# Mutating a minibinder against a nuclear transport factor 2 family protein

The target is a nuclear transport factor 2 family protein from Burkholderia cenocepacia.

Target sequence: MDVGVMDKIEIHELCARSYLSVDHGDAWGFARKFTEDGVFIFQQKEYAGPEEICKFLEKYVVYERGYDDRHLITNHIVEPHLVGARSRFHVAKVNSSGDYTNIMVASAECLIRKNHDGWYFVRFKLI

Starting binder sequence: MSEAERRFERALRRLERELDRAARNYARALELKAEGRSFLSPPEITELYVKKLGKIFDEFEEAIQ

Every structure and outcome here is computed, and none comes from a measurement.

## The helices and the loop between them

The N25F+L32D mutant is predicted to associate with the target less readily than the starting design. That design remains the template, the best so far and the basis for the next mutant. On the binder's first helix, N25 rests against target Y67 and L32 against target D26. The mutant cannot be placed reliably, but an aspartate facing D26 plausibly brings charge repulsion.

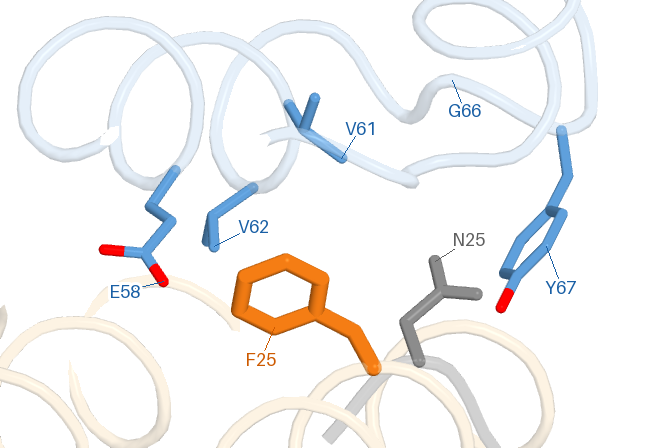
N25F near target E58, V61, V62 and Y67, with the old side chain gray, the new one orange and target residues blue. Each close-up shows one of several predicted models, with close polar atoms joined by dashes; the text counts only contacts that most of the models share.

Scoring R21E+L40M+L48P suggests poorer predicted binding. In the template, binder R21 forms a salt bridge with target D68, L40 lies against target E58 and K59, and L48 meets target K59 and Y63. The new contacts are uncertain. Glutamate could repel D68, and proline could distort the second helix.

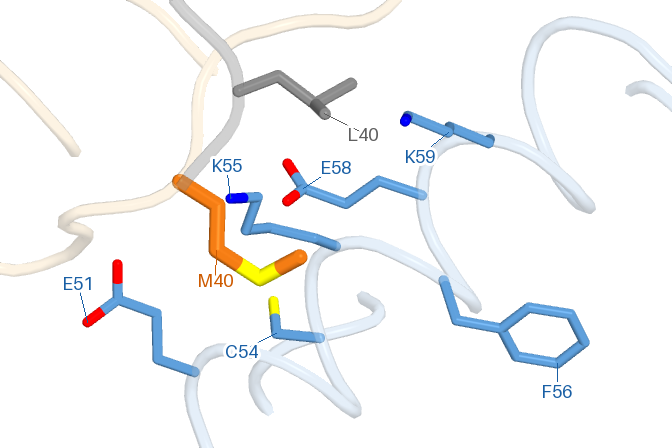
L40M, laid onto the template's pose, near target K55, E58 and K59.

N25W+S38K+K51F is predicted to reduce affinity sharply. It replaces binder side chains that touch target Y67, hydrogen-bond to target E58 and lean on target Y63, respectively. No dependable bound structure emerges. The bulkier replacements may crowd the interface, though their effects cannot be separated.

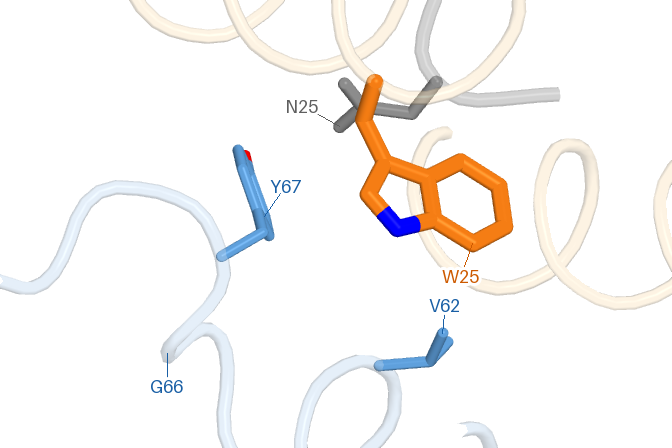
N25W beside target V62, G66 and Y67.

## The loop and its neighbors

E16R+F39L weakens modelled binding. Binder E16 has no lasting contact with the target, whereas F39 sits among target W28, E51, C54 and K55 and makes a backbone hydrogen bond to target E58. The mutant's position is unresolved, but F39L is the likelier cause, since leucine keeps the hydrophobic character without the broad, flat ring.

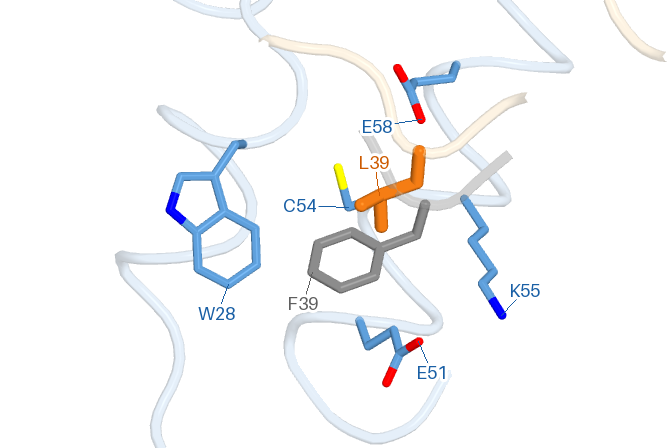
F39L among target W28, E51, C54, K55 and E58.

Should F39I+E44F be adopted, the target is expected to be held far more weakly. Binder E44, on the second helix, does not consistently reach the target, so suspicion again falls on the loop. Isoleucine branches near the backbone and may fit poorly where F39 meets target W28 and C54, although there is no reliable complex to confirm this.

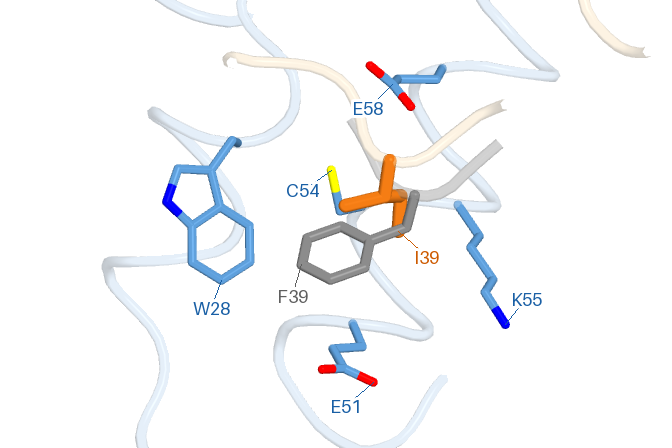
F39I with target W28, E51, C54, K55 and E58.

The R21K+R37A+L40I mutant is predicted to associate less readily than the template. Binder R37, in the loop, pairs with the charge of target D26 and lies against target W28, and alanine is too short to be likely to do either. The other mutations are conservative but reshape side chains that meet target D68, E58 and K59. With the placement uncertain, any of them could contribute.

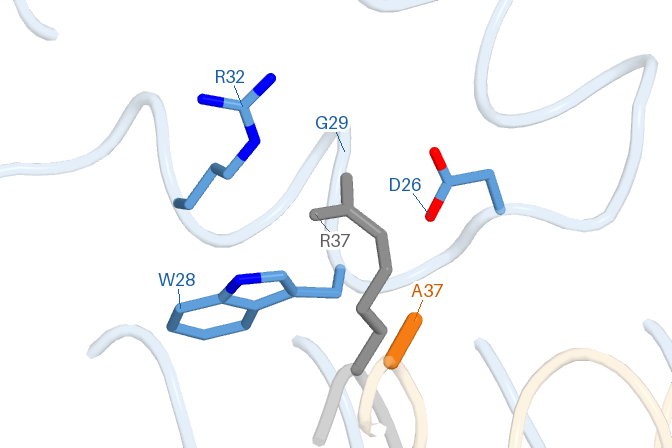
R37A near target D26, W28, G29 and R32.

Scoring E18K+S38A+I45V suggests better predicted binding, and this mutant becomes the template. Binder position 18 makes no steady contact before or after. A38 gives up serine's hydrogen bond and only grazes target E58, while V45 settles against target V62, where isoleucine had no stable contact.

Elsewhere, binder L40 gains a backbone hydrogen bond to target E58, N25 gains a hydrogen bond to target R65, and R21 takes over from N25 and R28 against target Y67. Binder L48 loses contact with target Y63. The benefit may come from this reseating as a whole, and no single mutation can be credited.

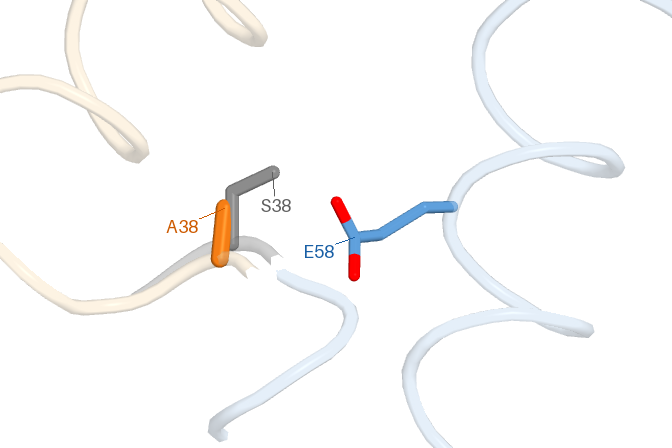
S38A beside target E58.

R37Y+V45N, compared with the new template, is predicted to reduce affinity greatly. Tyrosine cannot keep binder R37's salt bridge to target D26, though it also removes a positive charge close to target R32. Asparagine puts a polar amide where binder V45 meets target V62. The mutant has no trustworthy placement, and the loss of that nonpolar contact is one plausible cause.

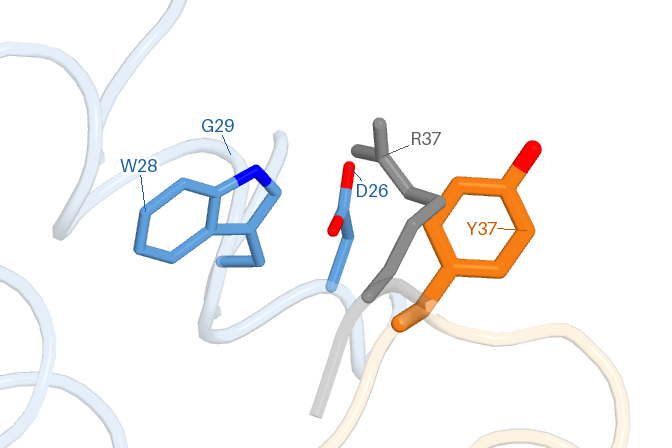
R37Y near target D26, W28 and G29.

## The helices at target Y63 and Y67

R21M+K51A strengthens predicted binding, and both mutations enter the template. Binder R21 touches target Y67, forms a salt bridge with target D68 and hydrogen-bonds to target S97, whereas M21 keeps only the Y67 contact. Binder A51 touches target Y63, as lysine did. The contacts alone do not explain the gain. Uncharged side chains may simply cost less to withdraw from water against these tyrosines.

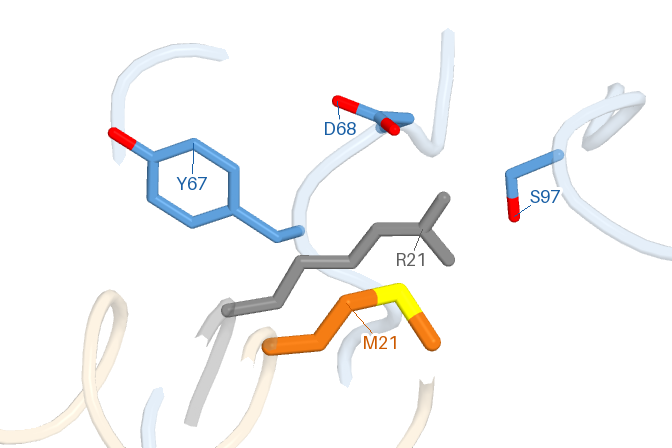
R21M with target Y67, D68 and S97.

## The loop along the target helix around E58

Should R28A+L40H be adopted, the target is expected to be held much more weakly. In the template, binder R28 hydrogen-bonds to the backbone of target H24, and L40 lies across target K55, E58 and K59. The new arrangement is undetermined, but alanine cannot make arginine's bond, and polar histidine may suit the hydrocarbon stems of those charged residues less well than leucine.

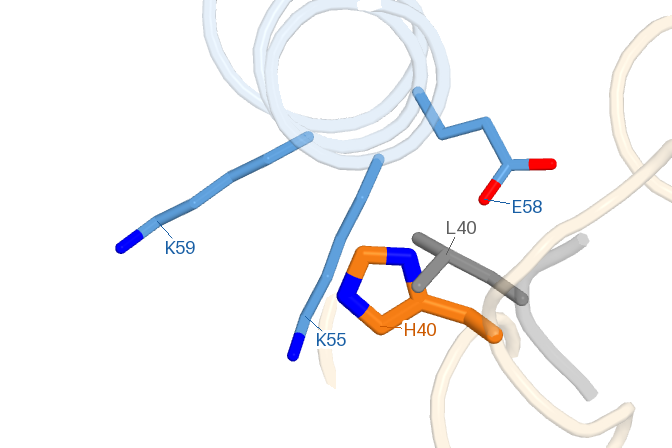
L40H beside target K55, E58 and K59.

The M21R+F39G mutant is predicted to associate far less readily than the template. It restores arginine where binder M21 meets target Y67 and removes the ring that lies among target W28, E51, C54 and K55. Modelling finds no settled complex. Glycine probably leaves that site empty and makes the loop more flexible, and the reversion may add to the loss.

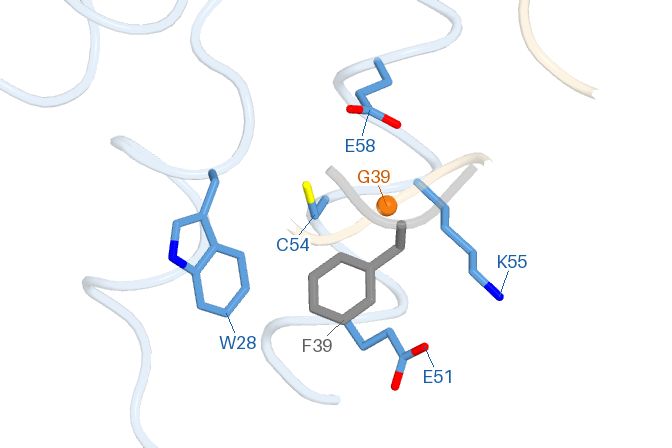
F39G with target W28, E51, C54, K55 and E58.

Scoring L40F+K55E suggests much poorer predicted binding. The binder's own K55, on the second helix, only brushes target Y63 and E64, but a glutamate there could repel E64. Phenylalanine may be too bulky where binder L40 fits against target E58 and K59. Both explanations are tentative, since the mutant cannot be positioned with confidence.

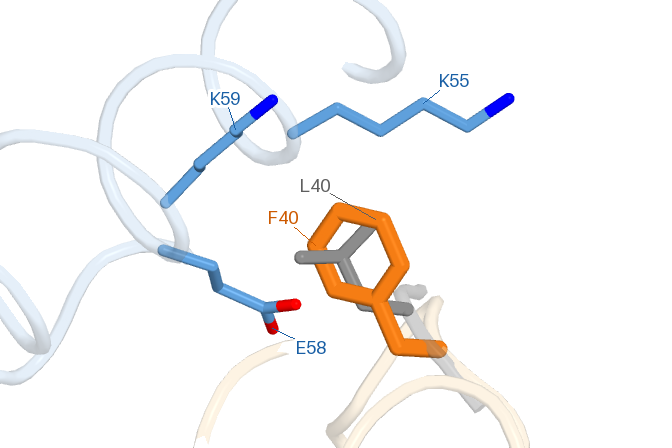
L40F near target K55, E58 and K59.

M21R+L32K+F39L is predicted to reduce affinity severely, and its contacts are unclear. Charged side chains replace binder M21 against target Y67 and binder L32 against target D26, while the loop again loses its ring beside target W28. Lysine might in principle pair with D26, but any such benefit is outweighed in this combination.

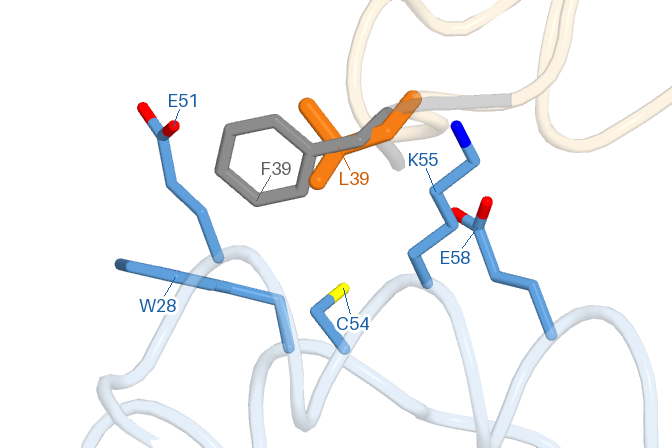
F39L beside target W28, E51, C54, K55 and E58.

R13S+L40D+L48F greatly weakens computed binding. Binder R13 has no regular target partner, while L48 now rests on target K59 and V62. No clear binding mode is found. Aspartate at binder position 40 would remove nonpolar surface and bring a negative charge near target E58, and phenylalanine may overfill the space at position 48.

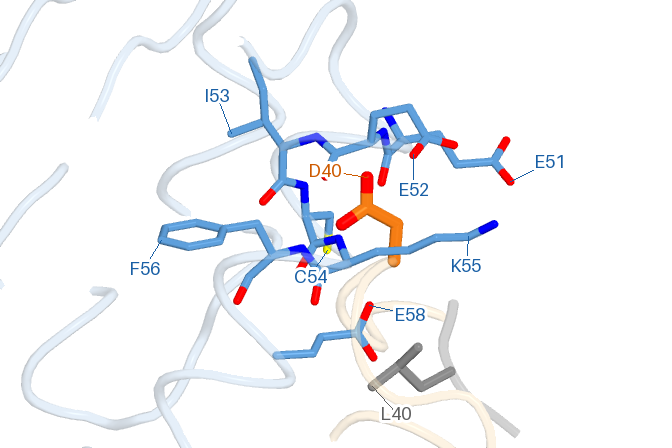
L40D, superimposed on the template's pose, near target E51, C54, K55 and E58.

## The second helix at the backbone of target Y63

Should R17T+A51Y+K52N be adopted, the target is predicted to be held far more loosely. Binder R17 only skims target S97 and G98. Binder A51 and K52 both lie against target Y63, and K52 also hydrogen-bonds to its backbone. The mutant's geometry is uncertain, but asparagine may fall short of that backbone, and the added tyrosine may crowd Y63, as the earlier K51F may have done.

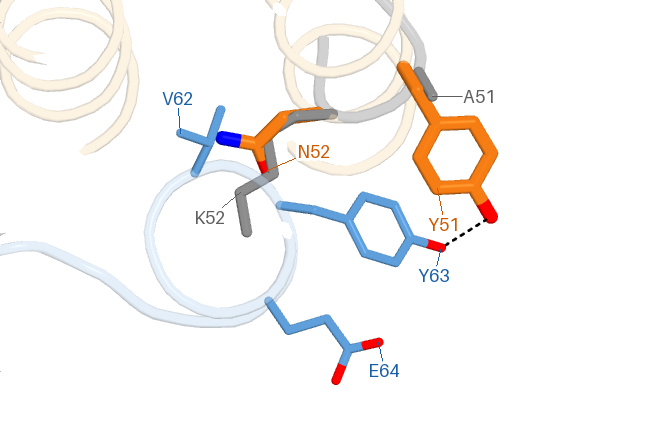
K52N and A51Y near target V62, Y63 and E64.

The R37E+K52Q mutant is expected to associate much less readily than the template. Binder R37's attraction to target D26 would become a repulsion, and glutamine may not reproduce binder K52's bond to the backbone of target Y63. There is no credible bound model, and the loss cannot be divided between the mutations.

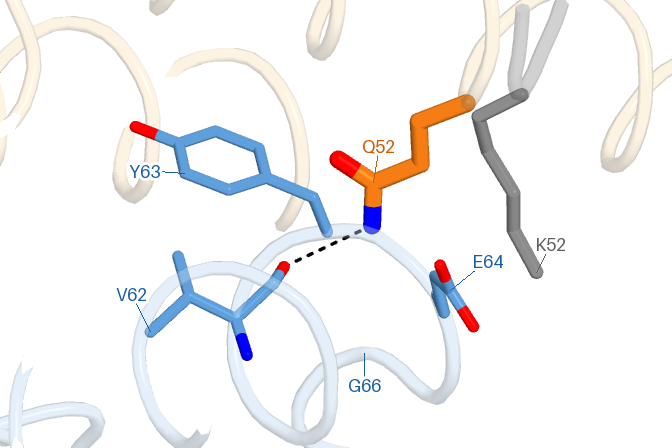
K52Q with target V62, Y63, E64 and G66.

## The first helix and loop at target W28 and E58

Scoring A29W+R37W suggests better predicted binding, and the pair is carried into the template. Binder A29 scarcely reaches target V62, whereas W29 lies against both V62 and target E58 and hydrogen-bonds to the latter. Tryptophan suits such a mixed site because its broad ring also carries an NH donor.

Binder W37 keeps the contact with target W28 but gives up the salt bridge to target D26, which therefore appears dispensable in this setting. Target V62 also regains binder V45 as a partner and loses L48. The added contacts at W29 offer an explanation, but neither tryptophan is tested alone.

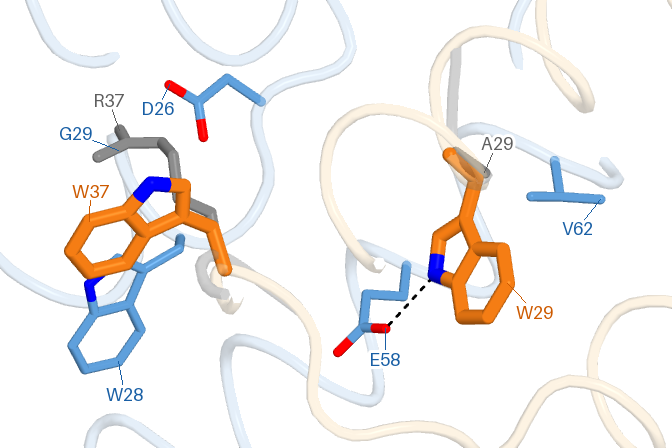
R37W and A29W with target D26, W28, E58 and V62.

R17H+A38R, compared with this template, is predicted to reduce affinity steeply. Binder R17 makes only glancing contact with target S97 and G98, as does A38 with target E58, so lost contacts explain little, and the new ones are unresolved. As with the earlier S38K, a long positive side chain may disturb the loop despite the nearby glutamate.

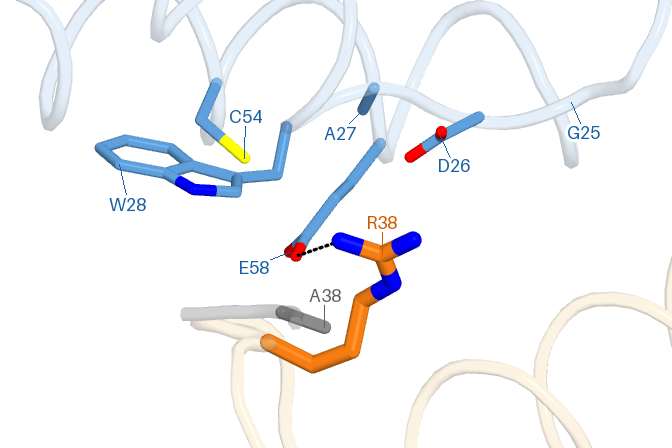
A38R near target D26, W28, C54 and E58.

## The whole interface

The best design carries E18K+R21M+A29W+R37W+S38A+I45V+K51A. It is predicted to bind far better than the starting design, and its interface is modelled with confidence.

Final binder sequence: MSEAERRFERALRRLERKLDMAARNYARWLELKAEGWAFLSPPEVTELYVAKLGKIFDEFEEAIQ

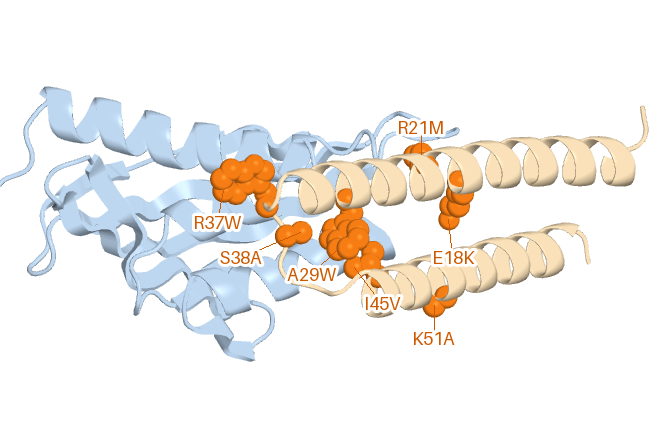
The final complex, with the target pale blue, the binder pale orange and the side chains that differ from the start as orange spheres.

In the binder's loop, the predictions favor phenylalanine at 39, against target W28, E51, C54 and K55, and leucine at 40, across target K55, E58 and K59. Both make backbone hydrogen bonds to E58. Every mutant that replaces either fares worse, even with another hydrophobic residue, though always alongside other mutations. Next to them, the favored binder has a small residue at 38 and tryptophan at 37 against target W28.

On the binder's first helix, the preferred arrangement puts M21 and R24 against target Y67, L32 against target D26, and the large ring of W29 across target E58 and V62. Polar side chains anchor the target's backbone, with binder N25 bonding to target V61 and R65, and binder R28 to target H24. On the second helix, nonpolar V45 and L48 meet target V62 and K59, respectively, the long K52 reaches the backbone of target Y63, and position 51 is small.

With the caution that no mutation is tested singly, the predictions argue against long positive side chains at binder position 38, aromatic rings at 25, 48 or 51, proline at 48, a polar residue at 45, and acidic residues facing target D26, E58, E64 or D68. They favor close nonpolar and aromatic packing supported by hydrogen bonds, even at the cost of the starting design's salt bridges.